Our target is a PqqD family protein from Sphingomonadales.

Target sequence: MKQIANDRKITKSGNHVETLVDDEIVLMHIDSGKFFSLSETSRRMWELLGEHDTLPSLVDAMAAEYEVKRGQCEAELTSVLLDLQERTLVTVS

Starting antibody Fv, numbered sequentially along each chain: VH: EVKLEESGGGLVQPGGSMKLSCAASGFTLNNSYMNWVRQSPEKGLEWVAEIIQNKHYKAIYYAESVKERFTILRDDSKSSVYLQMNSLRAEDTGIYYCSRIIREYDDDDDLLNIVWGAGTTVTVSS VL: DIQMTQSPTSLSASVGETVTITCRTSENIDNRLTWYQQKQGKSPQVLVYNANNLADGVPSRFSGSGSGTQYSLKINSLQPEDFGTYYCQHMYGISYTFGGGTKLEIK

The predicted pose of the binder on its target:
Amino acid sequence: MKQIANDRKITKSGNHVETLVDDEIVLMHIDSGKFFSLSETSRRMWELLGEHDTLPSLVDAMAAEYEVKRGQCEAELTSVLLDLQERTLVTVS
Amino acid sequence: EVKLEESGGGLVQPGGSMKLSCAASGFTLNNSYMNWVRQSPEKGLEWVAEIIQNKHYKAIYYAESVKERFTILRDDSKSSVYLQMNSLRAEDTGIYYCSRIIREYDDDDDLLNIVWGAGTTVTVSS
Amino acid sequence: DIQMTQSPTSLSASVGETVTITCRTSENIDNRLTWYQQKQGKSPQVLVYNANNLADGVPSRFSGSGSGTQYSLKINSLQPEDFGTYYCQHMYGISYTFGGGTKLEIK
């Protein structure tokens, strides 16, 4: 069973503000001021979420852009997205 | 064998500082959610702080009661996590545990593995 | 922070009885709740994670249930080794708050 089903919608929750520091996006929780710092490739995934709202679409875009194997890309993106969901930075619906 | 060993506790005066260490063996800190949790008779178990760092992201979180006074630190080369505690108060007295959380996401399961150290005692008293 | 209300604070029961401990949360935690058992002088040990998943090596007489803002730990047919203190903890959002604990004593 996939942790994120292919037809689920992945959207940014809006519980944050964000800024770019060097190659990373820093997401700051609005209510607490705590932060979550995304590395360069995870930053790119974050930027693509506005255009791609399902896991397969997001994986296709990332794998093509970085010329990596789709299966590995899917595994890594799934892990990051589930962590972001736990921190209420994305919604999977 | 996965093992966590805390050290650095002891007696300290109010307003003082202390640094706790957590030495990890049997695993690498990569992909581990490393936590400090404290315990006192008055409050029971109280989560203190968490640090996660891997190739994709970094996150550090603190309980409101210790925010701006405590700093969680991580040194992968020494397989160690630290808790720098400043401006200590009587209510910071307790046993401080280090814990490791591993999350694994696969097609069949959302697995959570949690390991605790034995703890180190901090006493804040005149 | 998400508030955790654990009840009862203490409980006396006999070997062979069935007991239930509850944990209520101030907001939905999406089943990200862990139950711990702690013996005197020892660190806590995981019983149940993600509300209803039994940790490896934990006897099947333990079970977790609930969703949203209400969660329960059930212990069927109490054994002598089950007496101790039980805690719930959420692992959702920006903090990982514990419940106040339940001391389970032999009657």
């Amino acid at each position: 069973m996939k942790q994120i089903a292919n037809d689920r919608k992945i959207t940014k929750s809006g519980n944050h503000v964000e800024t770019l520091v060097d190659d990373e996006i820093v997401l700051m929780h609005i209510d607490s001021g705590k932060f979550f710092s995304l590395s360069e490739t995870s930053r790119r995934m974050w930027e693509l979420l506005g255009e791609h709202d399902t896991l397969p679409s997001l994986v296709d875009a990332m794998a093509a852009e970085y010329e990596v194997k789709r299966g590995q890309c899917e595994a890594e993106l799934t892990s990051v997205l589930l962590d972001l969901q736990e921190r209420t930075l994305v919604t999977v619906s | 064998e996965v093992k966590l060993e805390e050290s650095g506790g002891g007696l300290v005066q109010p307003g003082g500082s202390m640094k706790l260490s957590c030495a990890a063996s049997g695993f690498t800190l990569n992909n581990s959610y490393m936590n400090w949790v404290r315990q006192s008779p008055e409050k029971g178990l109280e989560w203190v702080a968490e640090i996660i760092q891997n190739k994709h992201y970094k996150a550090i979180y603190y309980a409101e009661s210790v925010k701006e006074r405590f700093t969680i630190l991580r040194d992968d080369s020494k397989s160690s996590v630290y808790l720098q505690m400043n401006s200590l108060r009587a209510e910071d007295t307790g046993i401080y545990y280090c814990s490791r959380i591993i999350r694994e996401y696969d097609d069949d399961d959302d697995l959570l593995n949690i390991v605790w150290g034995a703890g180190t005692t901090v006493t804040v008293s005149s | 922070d998400i508030q955790m209300t654990q009840s009862p604070t203490s409980l006396s029961a006999s070997v062979g009885e069935t007991v239930t401990i509850t944990c209520r949360t101030s907001e939905n935690i999406d089943n990200r709740l862990t139950w711990y058992q702690q013996k005197q002088g020892k660190s806590p040990q995981v019983l149940v994670y993600n509300a209803n998943n039994l940790a490896d090596g934990v006897p099947s007489r333990f079970s977790g249930s609930g969703s949203g803002t209400q969660y329960s730990l059930k212990i069927n047919s109490l054994q002598p080794e089950d007496f101790g203190t039980y805690y719930c903890q959420h692992m959702y959002g920006i903090s990982y708050t514990f419940g106040g604990g339940t001391k389970l004593e032999i009657k």

Every structure and binding outcome here is a computational prediction, and none comes from an experiment.

We begin with VL Y92L, which is a better predicted binder than the starting antibody. In CDR-L3, leucine rests against the target's T88 just as tyrosine did, so the benefit may lie nearby, where VL R32 gains a salt bridge to the target's E86. This design becomes the current lead.

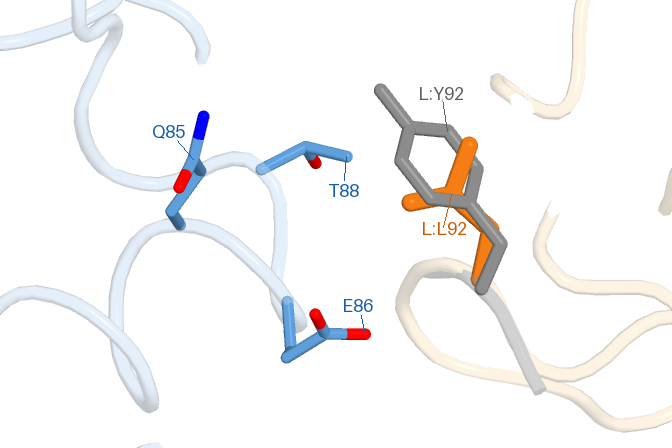
VL Y92L beside target Q85, E86 and T88, with the old side chain gray, the new one orange and target residues blue. Throughout, dashed lines are the polar contacts of just the one model drawn; the description keeps to bonds found in a majority of the models.

With VH H56D, we get a far poorer predicted binder, and no reliable pose. The backbone of this CDR-H2 histidine hydrogen-bonds to the target's S39 and S42, while the residue lies against E76 and V80. Without a pose, we cannot tell what aspartate disturbs.

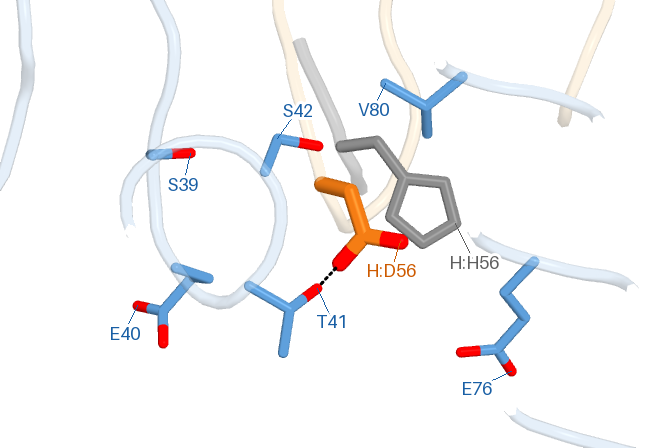
VH H56D near target S39, S42, E76 and V80.

VH I52T/H56D/K58Y/D106G is also a far poorer predicted binder. VH I52 and D106 only graze the target, but K58 pairs its backbone with the target's strand at S37. The complex can no longer be modelled with confidence, and no single replacement can be blamed.

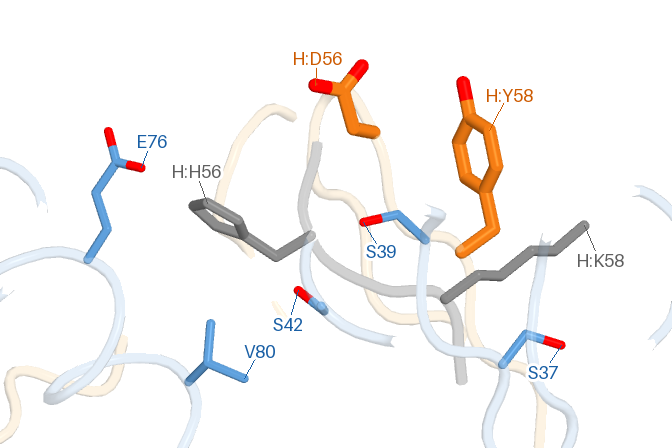
VH H56D/K58Y overlaid on the earlier pose, near target S37, S39 and S42.

Next comes VH Y33W/H56D/D106S with VL D30N, a better predicted binder and our new lead. In CDR-H1, tyrosine offered a hydrogen bond to the target's D83, whereas tryptophan spreads its larger ring over D83, E86 and R87 on the same helix. VH D56 keeps the backbone bonds to target S39 and S42 but leaves E76, so aspartate is tolerated in this company. VH S106 adds a backbone bond to target Q3, and VL position 30 has no lasting contact either way. The tryptophan is a plausible contributor, though it is never tested alone.

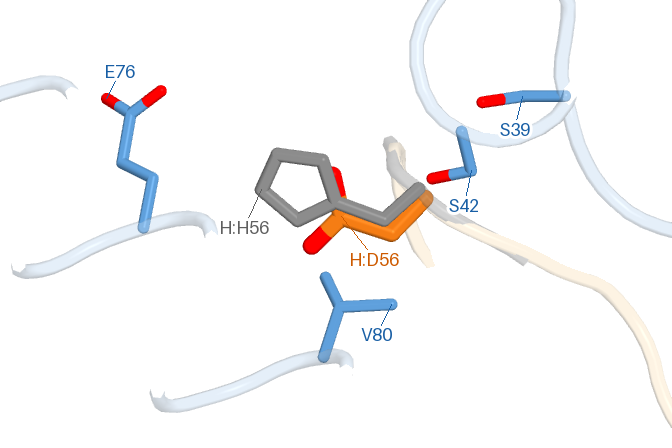
VH H56D among target S39, S42, E76 and V80.

Combining VH R103K with VL L92Y/I94D gives a far poorer predicted binder, whose placement is uncertain. In the lead, VH R103 forms a salt bridge with target E86, VL L92 touches T88, and VL I94 sits against H29 and K34. Swapping that isoleucine's hydrocarbon surface for a charge could be costly, but it is only one suspect.

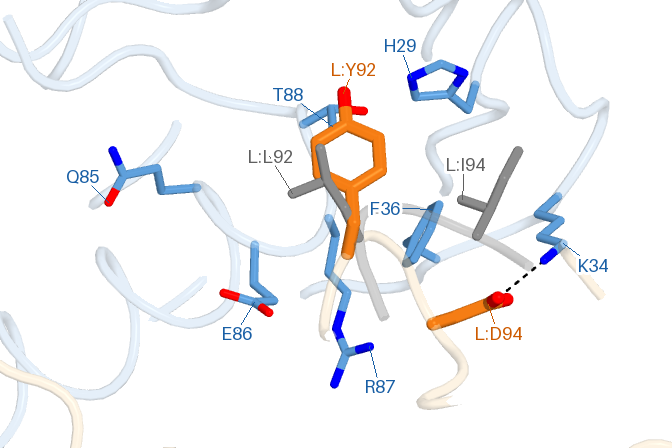
VL L92Y/I94D near target H29, K34, E86 and T88.

VH Y105Q, on its own, makes a far poorer predicted binder. This CDR-H3 tyrosine lies against the target's Q3, L82 and D83 and hydrogen-bonds to D83. Glutamine can make hydrogen bonds too, yet no trustworthy pose emerges, which suggests that the ring's reach and flat surface matter.

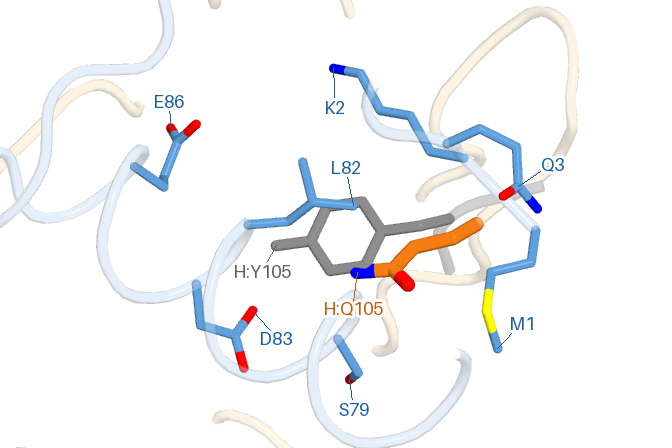
VH Y105Q near target Q3, L82 and D83.

The design VH D56N/R103T/D110S is a poorer predicted binder. Asparagine reproduces the contacts of VH D56. Serine removes the negative charge that VH D110 held near target E86, but threonine gives up the salt bridge and packing that VH R103 had with that glutamate. Losing this charge pair is the likeliest cost.

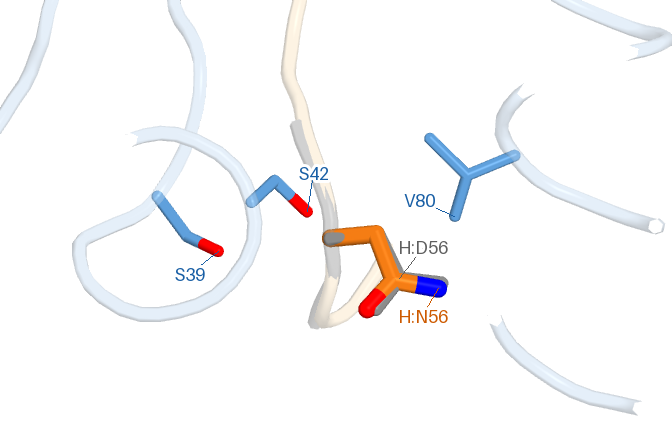
VH D56N beside target S39, S42 and V80.

VH R103K alone is about as good a predicted binder as the current lead, which we keep. Lysine preserves both the packing and the salt bridge with target E86, while neighboring CDR-H3 residues rearrange their contacts. Either long, positive side chain seems to serve here.

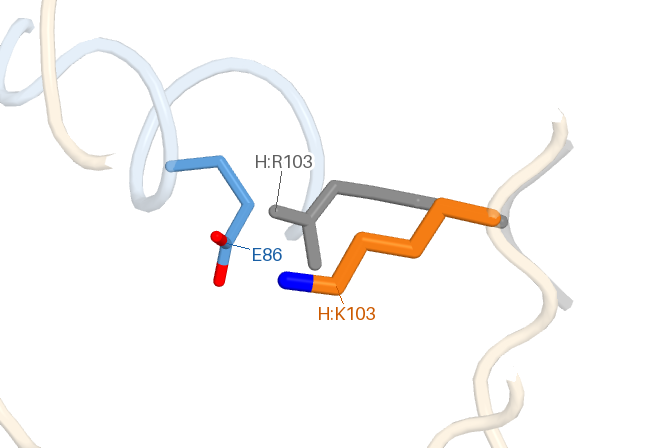
VH R103K next to target E86.

Now take VH D56W/Y57N/Y105N, a far poorer predicted binder with no dependable pose. It puts a bulky ring where VH D56 fits against target S39, S42 and V80. It also removes both tyrosines that hydrogen-bond to target D83, including VH Y57, which covers the target's F36 and L38. Crowding and lost packing are both plausible.

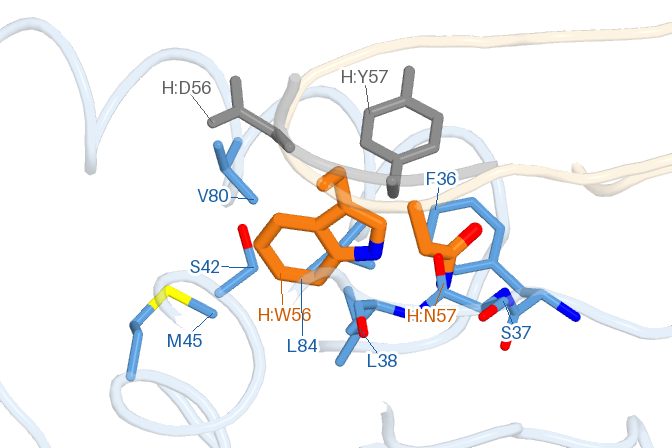
VH D56W/Y57N overlaid on the earlier pose, near target F36, L38, S42 and V80.

VH Y105I/D109T/D110K is likewise a far poorer predicted binder. Lysine at VH 110 might seem to suit the nearby target E86, but VH D109, with its backbone bond to target Q3, changes too, and isoleucine cannot supply the tyrosine's hydrogen bond to D83. No convincing complex is found to separate these effects.

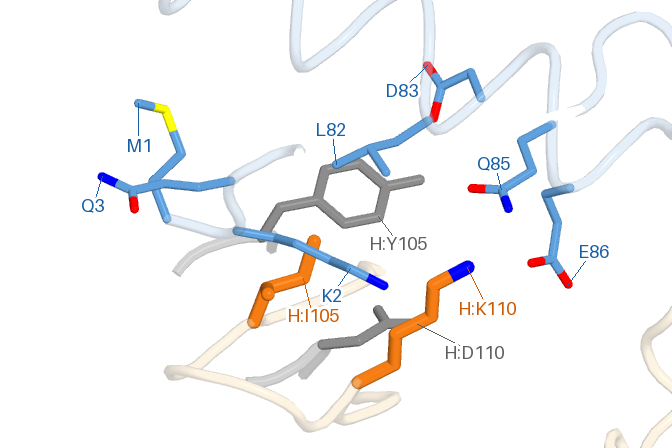
VH Y105I/D110K near target Q3, L82, D83 and E86.

From VH R103K/D108Y with VL G93D we get a far poorer predicted binder, again without a settled pose. The lysine was harmless alone, which points toward the others. VH D108 hydrogen-bonds to the backbone of target M1, and VL G93 brings its own backbone close enough to bond with E86 and R87. An aspartate there may lack room, and would put like charges together.

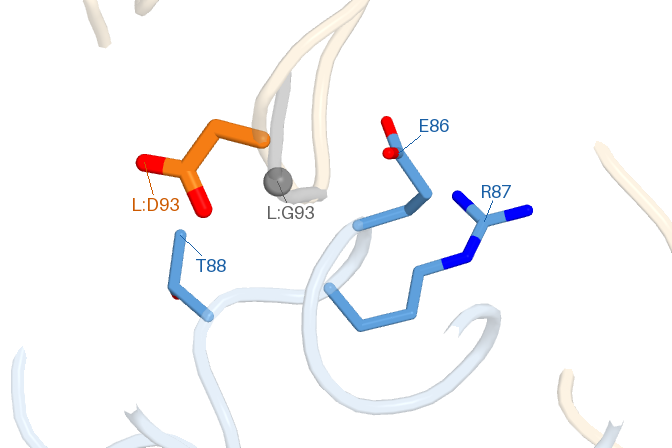
VL G93D overlaid on the earlier pose, near target E86, R87 and T88.

VH D56I/Y105L/S106E with VL L92K yields a far poorer predicted binder. All these positions touch the target in the lead, around S39, D83, Q3 and T88 respectively. The pose is too uncertain to apportion blame, though losing the VH Y105 ring is a recurring theme.

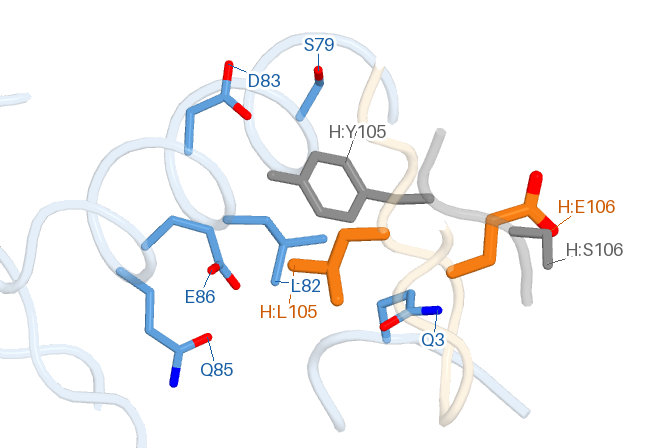
VH Y105L/S106E overlaid on the earlier pose, near target Q3, L82 and D83.

VH L111K with VL A55E/M91L is a far better predicted binder, and takes over as the lead. Neither VH 111 nor VL 55, in CDR-L2, holds a steady target contact before or after, and VL 91 only brushes target E86. Elsewhere, VH I52 now packs against target F36 and R87, while VH D108 loses its bond to M1. The contacts do not really explain the gain, though the replacements may help position the loops.

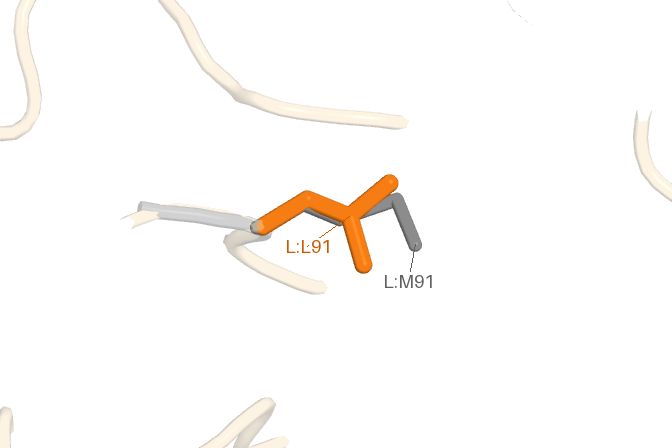
VL M91L, with no target residue close enough to be drawn.

VL S95P makes a far poorer predicted binder, with no credible pose. The serine scarcely reaches target K34, so little direct contact is at stake. Proline restricts the backbone and removes an amide hydrogen, which may distort CDR-L3 between the contacting residues VL I94 and Y96.

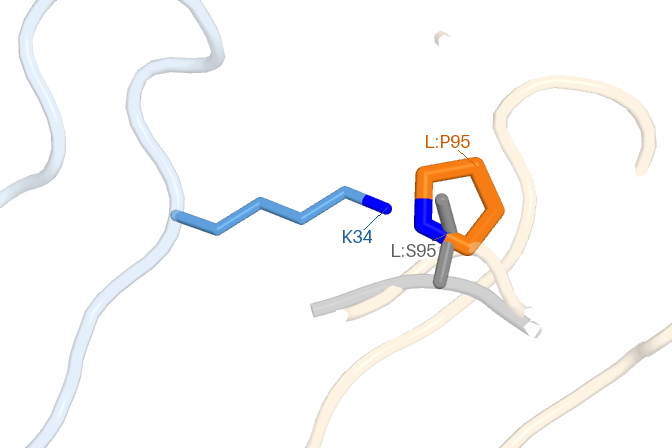
VL S95P overlaid on the earlier pose, near target K34.

With VH Y105S/S106R and VL S95R, the result is a far poorer predicted binder that cannot be placed reliably. Both original serines make only glancing contact. VH Y105, however, now packs against and hydrogen-bonds to target K2, L82 and D83, a span that serine cannot cover. The new arginines, near target lysines, may add to the trouble.

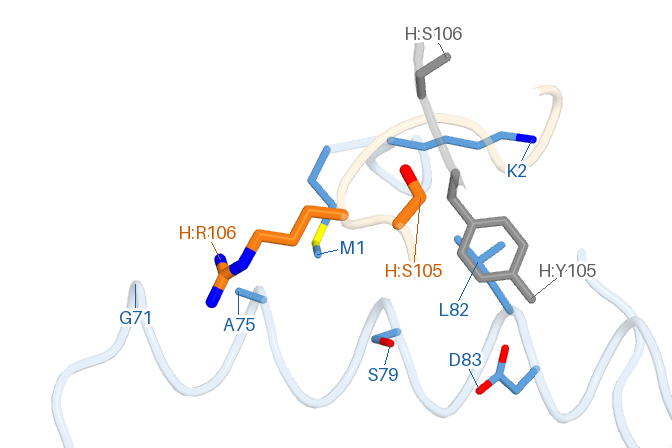
VH Y105S/S106R overlaid on the earlier pose, near target K2, L82 and D83.

VL Y96R is a far poorer predicted binder as well. The tyrosine hydrogen-bonds to the target's R87, and arginine would bring a positive charge up to another. The pose is unresolved, so repulsion and the loss of the tyrosine itself both remain possible causes.

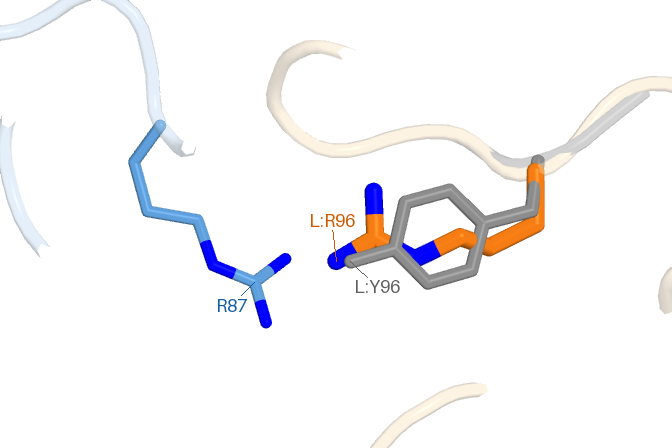
VL Y96R overlaid on the earlier pose, near target R87.

For VH R103K/D110L with VL Y96G, we find a far poorer predicted binder. VH K103 keeps the salt bridge to target E86, but leucine forfeits the one that VH D110 makes with K2 in the current lead. Glycine drops the VL Y96 bond to target R87, and VH W33 loses its packing on D83, E86 and R87. Several supports along that helix seem to give way together.

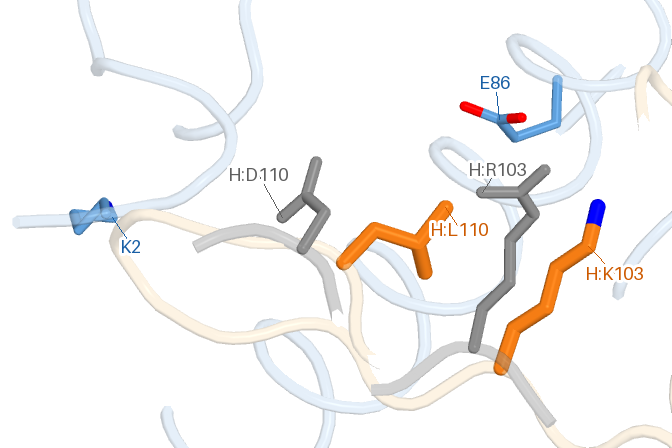
VH R103K/D110L beside target K2 and E86.

Restoring tyrosine with VL L92Y gives a poorer predicted binder. Either side chain touches target T88, but with tyrosine, VH I52 no longer packs against target R87. This agrees with our first comparison, and suggests that leucine helps the wider interface settle.

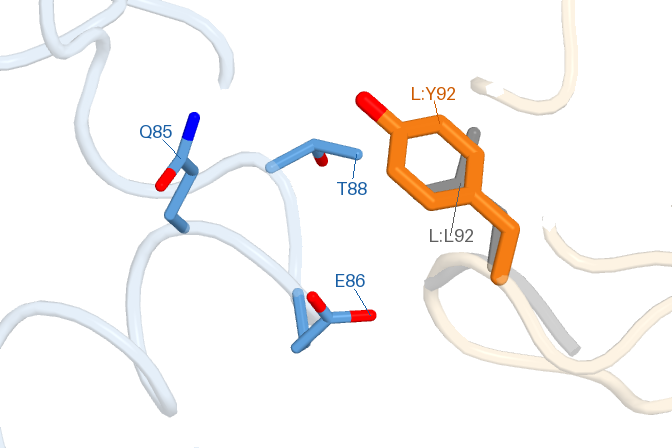
VL L92Y beside target Q85, E86 and T88.

The best design overall carries VH Y33W/H56D/D106S/L111K and VL D30N/A55E/M91L/Y92L. It is a far better predicted binder than the start, with a confidently modelled interface.

Its sequence is: VH: EVKLEESGGGLVQPGGSMKLSCAASGFTLNNSWMNWVRQSPEKGLEWVAEIIQNKDYKAIYYAESVKERFTILRDDSKSSVYLQMNSLRAEDTGIYYCSRIIREYSDDDDKLNIVWGAGTTVTVSS VL: DIQMTQSPTSLSASVGETVTITCRTSENINNRLTWYQQKQGKSPQVLVYNANNLEDGVPSRFSGSGSGTQYSLKINSLQPEDFGTYYCQHLLGISYTFGGGTKLEIK

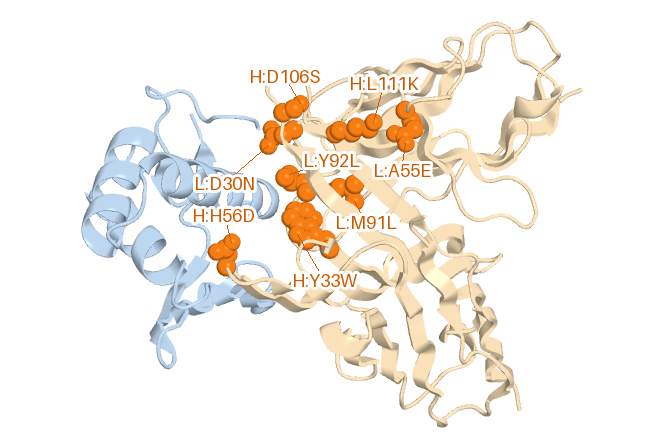
The whole final complex, with the target pale blue, the binder pale orange and side chains that differ from the start as orange spheres.

So what does this target want? The predictions favor aromatic side chains around its D83, with tyrosine at VH 105, tyrosine at VH 57 also covering F36, and tryptophan at VH 33 extending over E86 and R87. They favor a long positive residue at VH 103 for the target's E86, while its R87 is met by VH E50 and VL Y96. In the best model, VH K55, K58 and D110 add salt bridges to target E76, E24 and K2. Backbone bonds matter too, from CDR-H2 to target S37, S39 and S42, and from VL G93 to E86 and R87.

At VL 92, leucine is preferred to tyrosine, and the replacements at VH 111, VL 55 and VL 91 are worth keeping as a set despite their scant contact. The predictions argue against giving up VH Y105 or VL Y96, putting proline at VL 95, or introducing VH D56 without its accompanying replacements. More tentatively, they discourage removing the charge at VH 103 or adding an acid at VL 93 or 94.